Side-chain variation in a nanobody designed against HPr

The target was the bacterial phosphocarrier protein HPr.

Target sequence: MERTVKILNESGLHARPAALLVKTASQFKSDIKIEFNGNTLNAKSIMNVMSMGLRKDDEIKLIIDGPDAEEAMKALVELIESKFNEA

Starting nanobody, numbered sequentially along its chain: QVQLQESGGGLVQPGSSLRLSCAASGFSFVLYNMHWVRQAPGKGPEWVSSIDPLEGTTNYATSVKGRFSISRDNPSKTLYLQMNSLRPEDSAVYYCARPTRIGWRTTDPREFYRGQGTQVTVSS

The predicted pose of the binder on its target:
């Protein structure tokens, strides 16, 4: 399953939100990938996520496949749209 | 839609142990700090314990520290409270509780969604 979401954080996906993304994605059995600018990377890898250099207003595509894909998508979208709980 | 269902309470003697469970549904359990709150008859609600969603950091009220252990199982969306060395003053209705927002670390019981509770009675 696939869904496009926008990064809302003023400082982009720096170390703290990147760590939260990776840890949240790692709770699920499904394969979770992020597509951005023609690159597809593993959302469960902190090195992959940090390497993307995501900034405010960048749009990413979440690509999730596996037995818990619907739950994973819901959790990741909620996390991203909450700005990774950053005020 | 947020549903929290506590179980595992009962009537026990002082010094006994009980394990409370809370089944959660209707929200992304993995994102939320989870809490236990208790309320004895004629008293206001008392925060007991919390556990962070991902790092598993636990916090306890001083009245229960060393005797109670909070844990969670994210795949099964279940929160637990292991209560050891129970005392009569631990008698209360115990509620599983979720903050209104992800990452919120309040201990104010009015800021939580709660289940129906499970009764724990510690009496000789």
């Amino acid at each position: 399953m696939e869904r496009t979401v926008k990064i809302l954080n003023e400082s982009g996906l720096h170390a703290r939100p990147a760590a939260l993304l990776v840890k949240t994605a790692s709770q699920f059995k499904s394969d979770i990938k992020i597509e951005f600018n023609g690159n597809t990377l593993n959302a469960k890898s902190i090195m992959n996520v940090m390497s993307m250099g995501l900034r405010k207003d960048d749009e990413i595509k979440l690509i999730i496949d596996g037995p818990d894909a619907e739950e994973a998508m819901k959790a990741l979208v909620e996390l991203i749209e909450s700005k990774f709980n950053e005020a | 839609q947020v549903q929290l269902q506590e179980s595992g309470g009962g009537l026990v003697q002082p010094g006994s142990s009980l394990r409370l469970s809370c089944a959660a549904s209707g929200f992304s359990f993995v994102l939320y700090n989870m809490h236990w709150v208790r309320q004895a008859p004629g008293k206001g609600p008392e925060w007991v314990s919390s556990i962070d969603p991902l790092e598993g950091t636990t916090n306890y009220a001083t009245s229960v520290k060393g005797r109670f252990s909070i844990s969670r199982d994210n795949p099964s969306k279940t929160l637990y409270l292991q209560m050891n060395s129970l005392r009569p003053e631990d008698s209360a209705v115990y509620y599983c509780a979720r903050p209104t927002r992800i990452g919120w670390r309040t201990t104010d019981p009015r800021e939580f969604y709660r289940g129906q509770g499970t009764q724990v009675t510690v009496s000789s």

Every structure and binding outcome below was a prediction from a modelled interface, and none was measured.

The first design carried S28T in CDR1, where Ser28 lay against the target's Ala75 and hydrogen-bonded to its Glu78. Binding was computed to be weaker than for the starting nanobody, and the variant could not be placed reliably. Threonine kept the hydroxyl, so its extra methyl group may have crowded the target helix or turned the hydroxyl away.

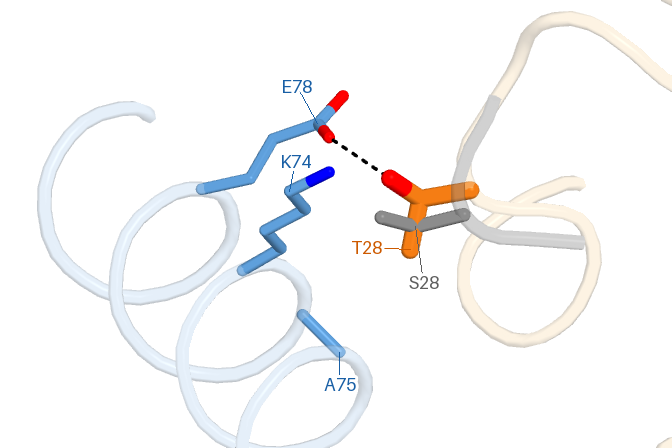
S28T beside target Lys74, Ala75 and Glu78, with the old side chain in gray, the new one in orange and target residues in blue. Dashes in these pictures mark polar contacts in a single prediction; some don't hold up in repeat predictions, and the text doesn't count them.

The swap Y32R replaced another CDR1 residue that hydrogen-bonded to target Glu78. Predicted affinity was far lower than at the start, and no dependable binding mode emerged. Although arginine can pair with glutamate, its flexible chain probably could not reproduce a hydroxyl held in position by a rigid ring.

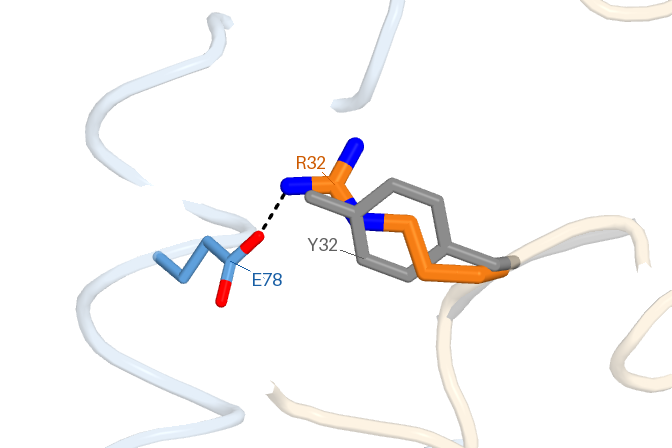
Y32R beside target Glu78.

In CDR2, L54F enlarged a leucine that rested on target Lys23 and Gln27. Modelled affinity was roughly maintained, and the starting nanobody remained the best design so far. Phe54 touched target Leu20 and Lys23, apparently trading one contact for another of similar worth.

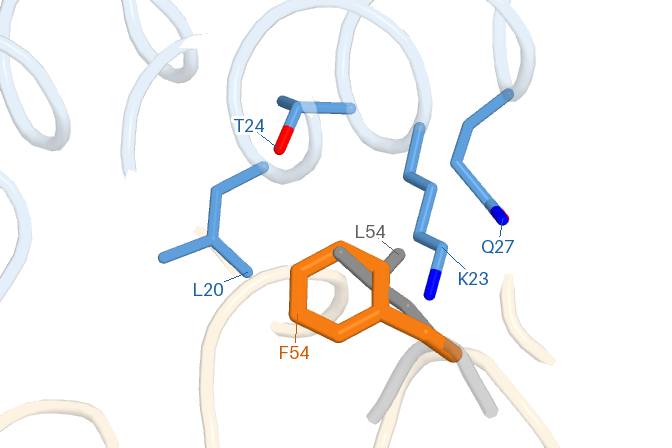
L54F with target Leu20, Lys23, Thr24 and Gln27.

The next design combined S28L, V30Y, I102D and W104R. Ser28 had met the target's Ala75 and Glu78, Val30 its Gln27 and Phe28, and Ile102 of CDR3 its Ser82 and Asn85, while Trp104 had no stable partner. These changes hurt predicted binding severely and left the complex uncertain. Crowding in CDR1 or an aspartate near target Glu78 could have been responsible, but the effects could not be separated.

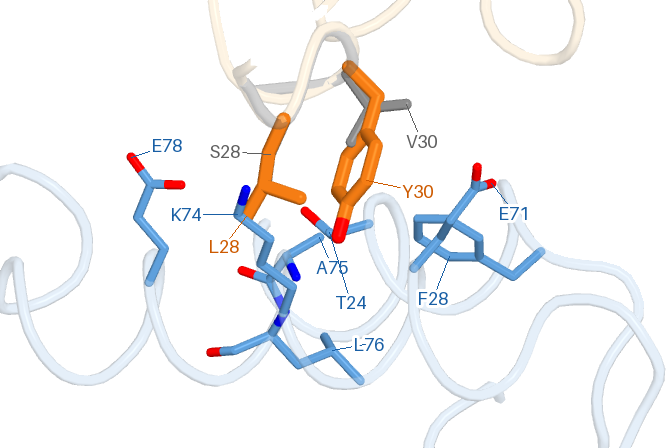
V30Y and S28L overlaid on the earlier design's pose, near target Phe28, Ala75 and Glu78.

L54V and E55R altered adjacent CDR2 residues, the leucine lying on target Lys23 and Gln27 and the glutamate forming a salt bridge with that lysine. Their joint effect was to reduce expected binding sharply, and no convincing arrangement was found. Arginine would have set one positive charge against another, and valine had less reach than leucine, so either may have contributed.

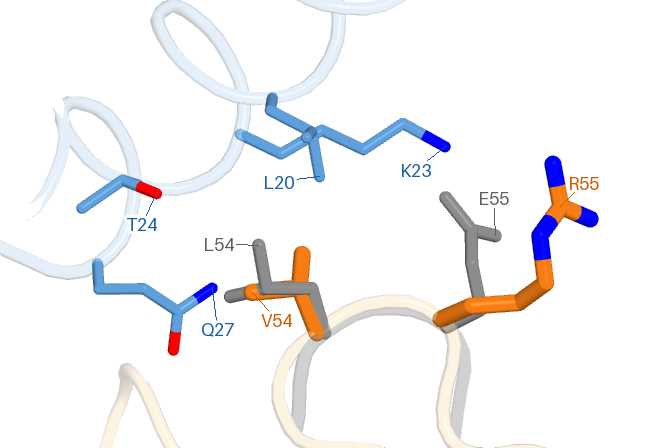
L54V and E55R overlaid on the earlier design's pose, near target Lys23 and Gln27.

G26Y, S28T, L31M and L54I came together. Gly26 had only grazed the target's Lys74, Leu31 had nestled among its Ala75, Glu78 and Leu79, and the binder's Ser28 and Leu54 had made the contacts already described. Predicted binding was greatly diminished, with no trustworthy pose. S28T had been unfavorable alone, and the other swaps presumably added to the mismatch in shape.

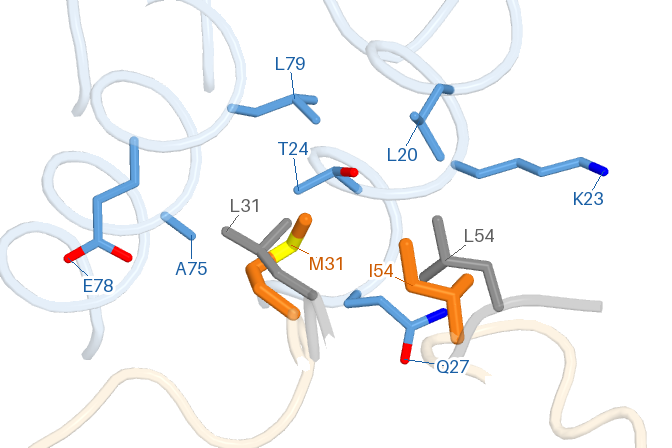
L54I and L31M with target Lys23, Gln27, Ala75, Glu78 and Leu79.

Another design confined its swaps to CDR1, with G26P, F27S, V30I and L31Y. Gly26 and Phe27 had little or no contact with HPr, whereas Val30 lay on its Gln27 and Phe28, and Leu31 on its Ala75, Glu78 and Leu79. Much weaker binding was computed than for the start, and the new contacts were unresolved. Tyrosine may have been too large for the leucine's site, while proline and serine could have reshaped the loop.

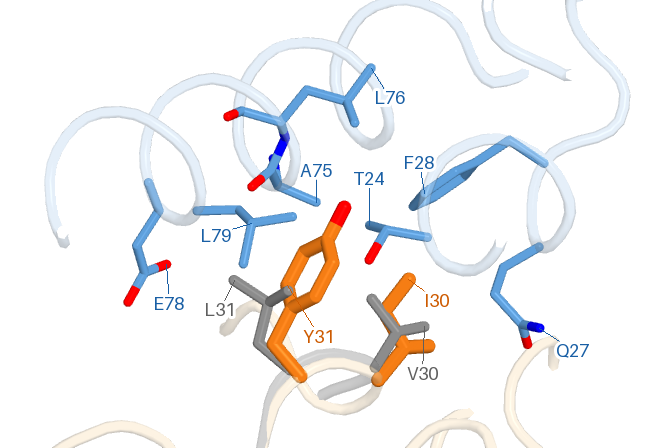
L31Y and V30I overlaid on the earlier design's pose, near target Gln27, Phe28, Ala75 and Leu79.

F27I was paired with I102V. Phe27 had no lasting contact with HPr, and Ile102 leaned on target Ser82 and Asn85. Modelled affinity decreased steeply from the starting level, and the nanobody's position became doubtful. Both swaps preserved hydrophobicity, which suggested that shape mattered: the ring may have supported CDR1 from within, or valine may have been too short in CDR3.

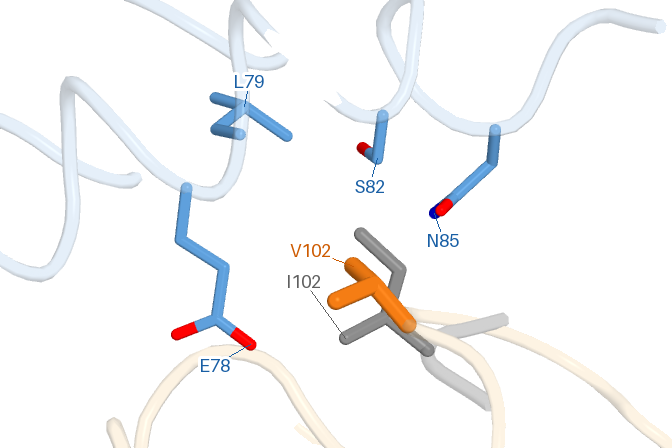
I102V with target Glu78, Leu79, Ser82 and Asn85.

L54F returned alongside W104E, changing the leucine on target Lys23 and Gln27 and a CDR3 tryptophan without a regular partner. The combination helped predicted binding and became the best design so far, carrying both swaps forward. Phe54 again touched target Leu20 and Lys23, and Glu104 made no persistent contact. Since L54F alone had been about neutral, the gain probably came from W104E, although the contacts did not explain it.

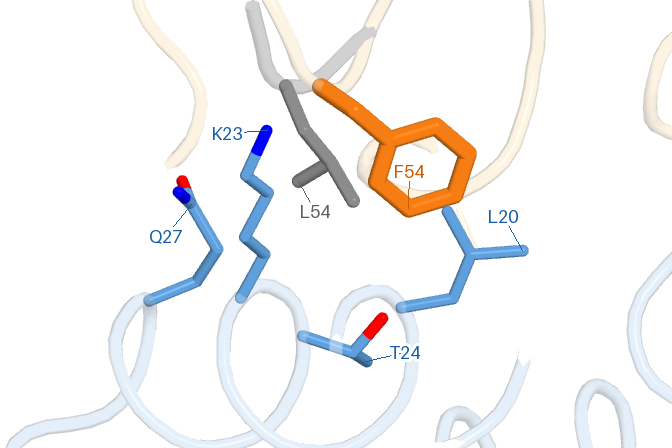
L54F among target Leu20, Lys23, Thr24 and Gln27.

On this background came L31P, Y32L, F54V and R105Y. Leu31 had touched the target's Thr24, Ala75, Glu78 and Leu79, Tyr32 its Glu78, and Phe54 its Leu20 and Lys23, while Arg105 had no consistent partner. The swaps reduced expected binding drastically, and no credible complex was obtained. Proline could have distorted CDR1 just as the design gave up a hydrogen-bonding group and some nonpolar surface.

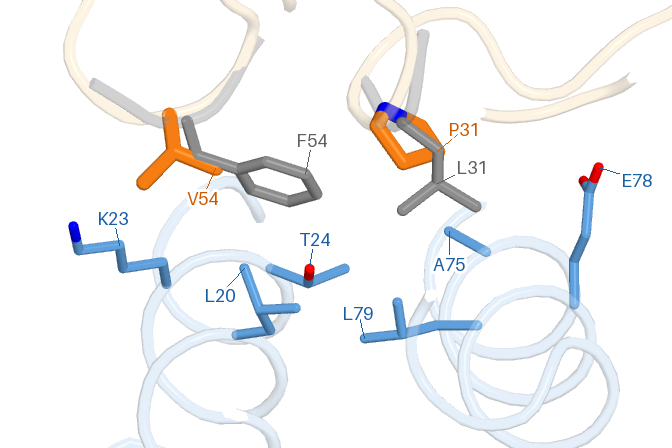
L31P and F54V overlaid on the earlier design's pose, near target Leu20, Lys23, Ala75 and Leu79.

Y32L was then made alone, replacing the tyrosine that hydrogen-bonded to target Glu78. Predicted binding was diminished relative to the best design so far. Leu32 found no stable contact with HPr, and the likeliest cause of the loss was the missing hydroxyl, for which a hydrocarbon side chain offered no substitute.

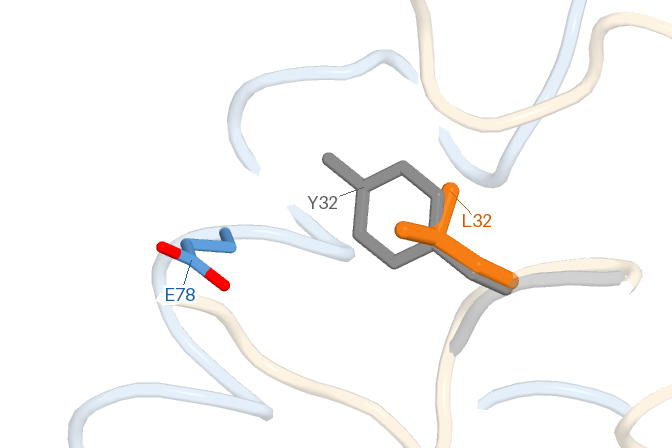
Y32L beside target Glu78.

The following design combined V30I, F54L, G103L and R105E. Val30 had rested on the target's Gln27 and Phe28 and Phe54 on its Leu20 and Lys23; Gly103 had only brushed its Asn85, and Arg105 had no steady partner. Tighter binding was computed, and all four swaps passed into the best design so far.

Ile30 kept the valine's contacts, Leu54 returned to target Lys23 and Gln27, and Glu105 remained unengaged. Leu103 now reached target Leu20 and Asn85, and that asparagine also gained hydrogen bonds with the binder's Arg101 and the backbone of Ile102. Replacing a flexible glycine may have both added packing and steadied CDR3, although no design isolated this swap.

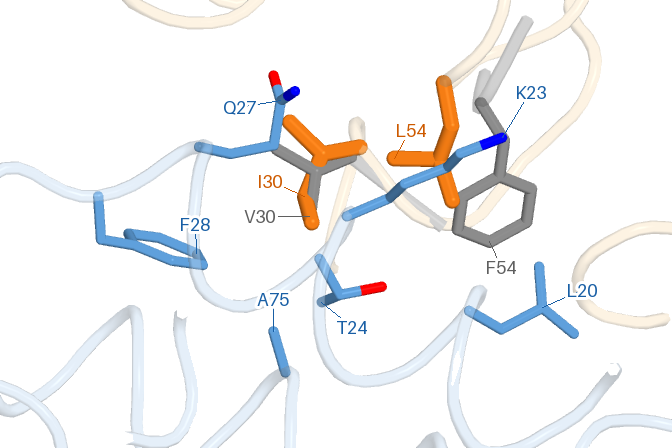
V30I and F54L with target Leu20, Lys23, Gln27 and Phe28.

I30V shortened the isoleucine lying on target Gln27 and Phe28. Predicted affinity was higher, making this the best design so far. Val30 touched the same residues, so the contacts alone did not explain the difference, though the smaller side chain may have fitted with less strain. The preceding design had apparently improved in spite of V30I.

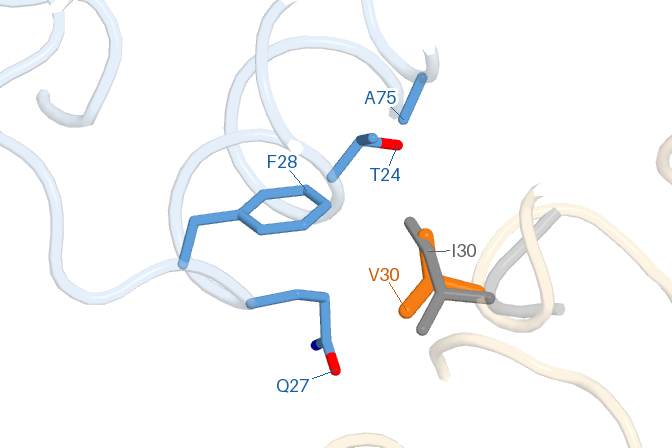
I30V with target Thr24, Gln27, Phe28 and Ala75.

V30L, L54F, T57R and I102P were introduced together. Val30 and Leu54 had both lain against target Gln27, and Thr57 had no fixed partner. Ile102 by now touched target Glu78, Leu79 and Ser82, with a backbone hydrogen bond to Asn85. Modelled affinity decreased, and the swaps were not kept.

Leu30 retained the valine's partners and Phe54 met target Lys23, Thr24 and Gln27, but Pro102 touched only target Ser82. The binder's Glu55 stopped packing against target Lys23 and its framework Asn74 lost a hydrogen bond to target Gln27, although its Ser28 gained a backbone bond to target Glu78. Proline, which lacks an amide hydrogen and constrains the backbone, was a plausible but unproven cause.

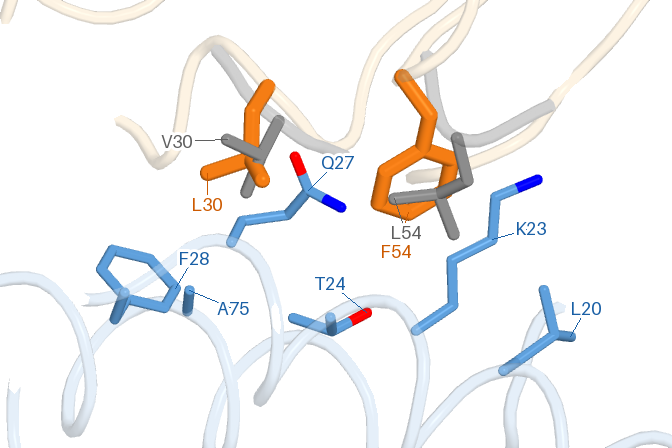
L54F and V30L with target Lys23, Thr24, Gln27 and Phe28.

I102R and L103F changed that same isoleucine and the neighboring leucine, which lay on target Leu20 and Asn85. The pair hurt predicted binding. Arg102 kept the backbone hydrogen bond and formed a salt bridge with target Glu78, and Phe103 added target Leu79 to the leucine's contacts. However, the binder's Tyr32 lost its bond to that glutamate, and its Leu31 parted from target Leu79. CDR3 seemed to have gained partners by taking them from CDR1.

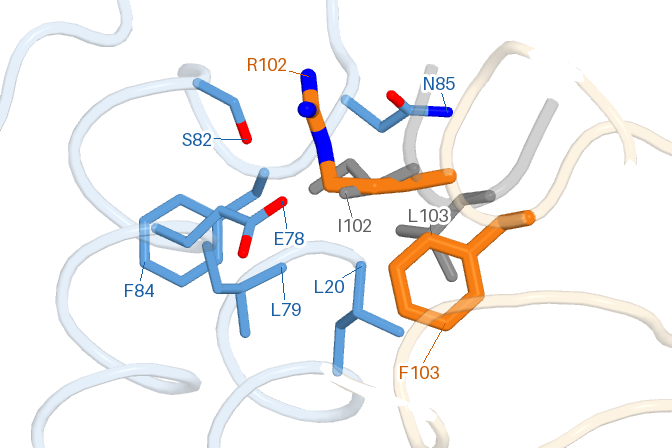
I102R and L103F with target Leu20, Glu78, Leu79 and Asn85.

S28D and I102S replaced two residues that met target Glu78, the serine through a hydrogen bond and the isoleucine through packing. Their effect was to reduce expected binding greatly, leaving no reliable pose. Aspartate may have repelled the glutamate, and serine at position 102 would have covered little of the surface around target Leu79 and Ser82.

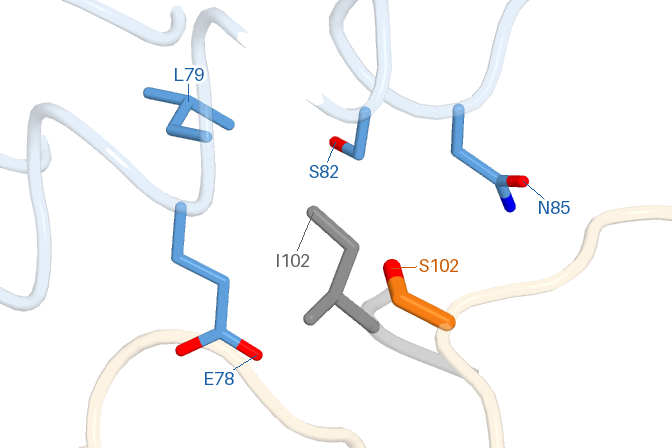
I102S overlaid on the earlier design's pose, near target Glu78, Leu79, Ser82 and Asn85.

S28I, L31F, Y32G and E104D changed the CDR1 residues gathered around target Glu78, along with a glutamate that only skimmed target Asn85. Predicted binding was heavily diminished against the best design so far, and the interface could not be defined. Losing both hydroxyls while adding bulk near target Ala75 was a likely explanation, though no single swap could be blamed.

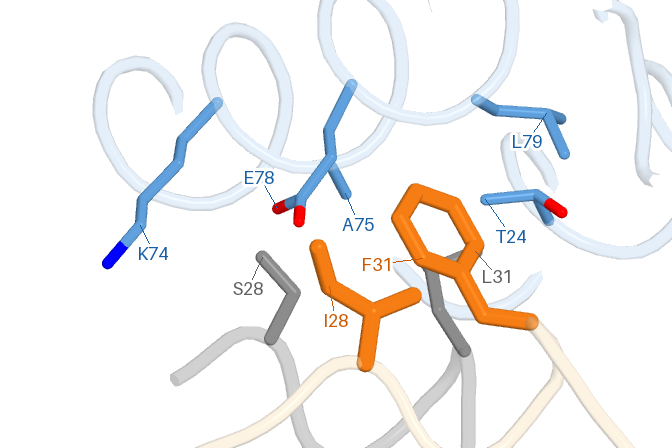
L31F and S28I with target Thr24, Ala75, Glu78 and Leu79.

The best design overall was the one produced by I30V. Because positions 30 and 54 had reverted, it differed from the start only by G103L, W104E and R105E, all in CDR3. It was predicted to bind far better than the starting nanobody, and its interface was modelled with confidence.

Final sequence: QVQLQESGGGLVQPGSSLRLSCAASGFSFVLYNMHWVRQAPGKGPEWVSSIDPLEGTTNYATSVKGRFSISRDNPSKTLYLQMNSLRPEDSAVYYCARPTRILEETTDPREFYRGQGTQVTVSS

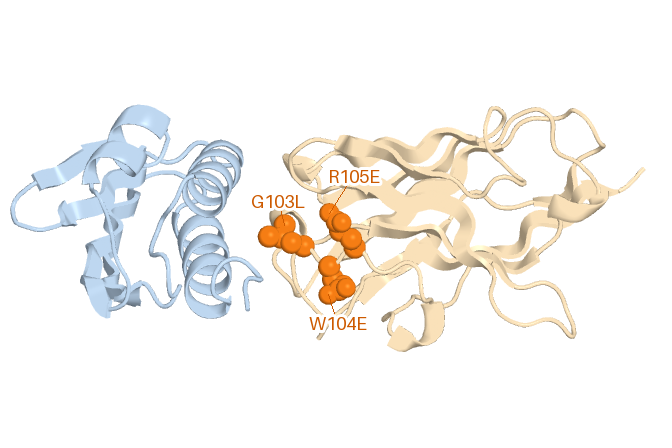
The whole final complex, with HPr in pale blue, the nanobody in pale orange and the side chains changed by G103L, W104E and R105E as orange spheres.

Taken together, the predictions favored a closely fitted CDR1, with Ser28 and Tyr32 hydrogen-bonding to the target's Glu78, a compact Val30 on its Gln27 and Phe28, and Leu31 against its Ala75 and Leu79. In CDR2, position 54 accepted leucine or phenylalanine beside target Lys23, which paired with the binder's acidic Glu55. The framework supplied a hydrogen bond from Asn74 to target Gln27 and a salt bridge from Lys77 to target Glu71, though neither position was varied. The favored CDR3 placed aliphatic Ile102 and Leu103 across target Leu20, Leu79, Ser82 and Asn85, followed by glutamates at 104 and 105 whose role the contacts left unexplained.

The predictions disfavored replacing Tyr32 with arginine or leucine, and enlarging position 28 or 30 by even a methyl group. With less certainty, since the swaps came in combination, they also argued against replacing Phe27, Leu31 or Ile102, reversing the charge of Glu55, and adding CDR3 side chains that competed for target residues already held by CDR1.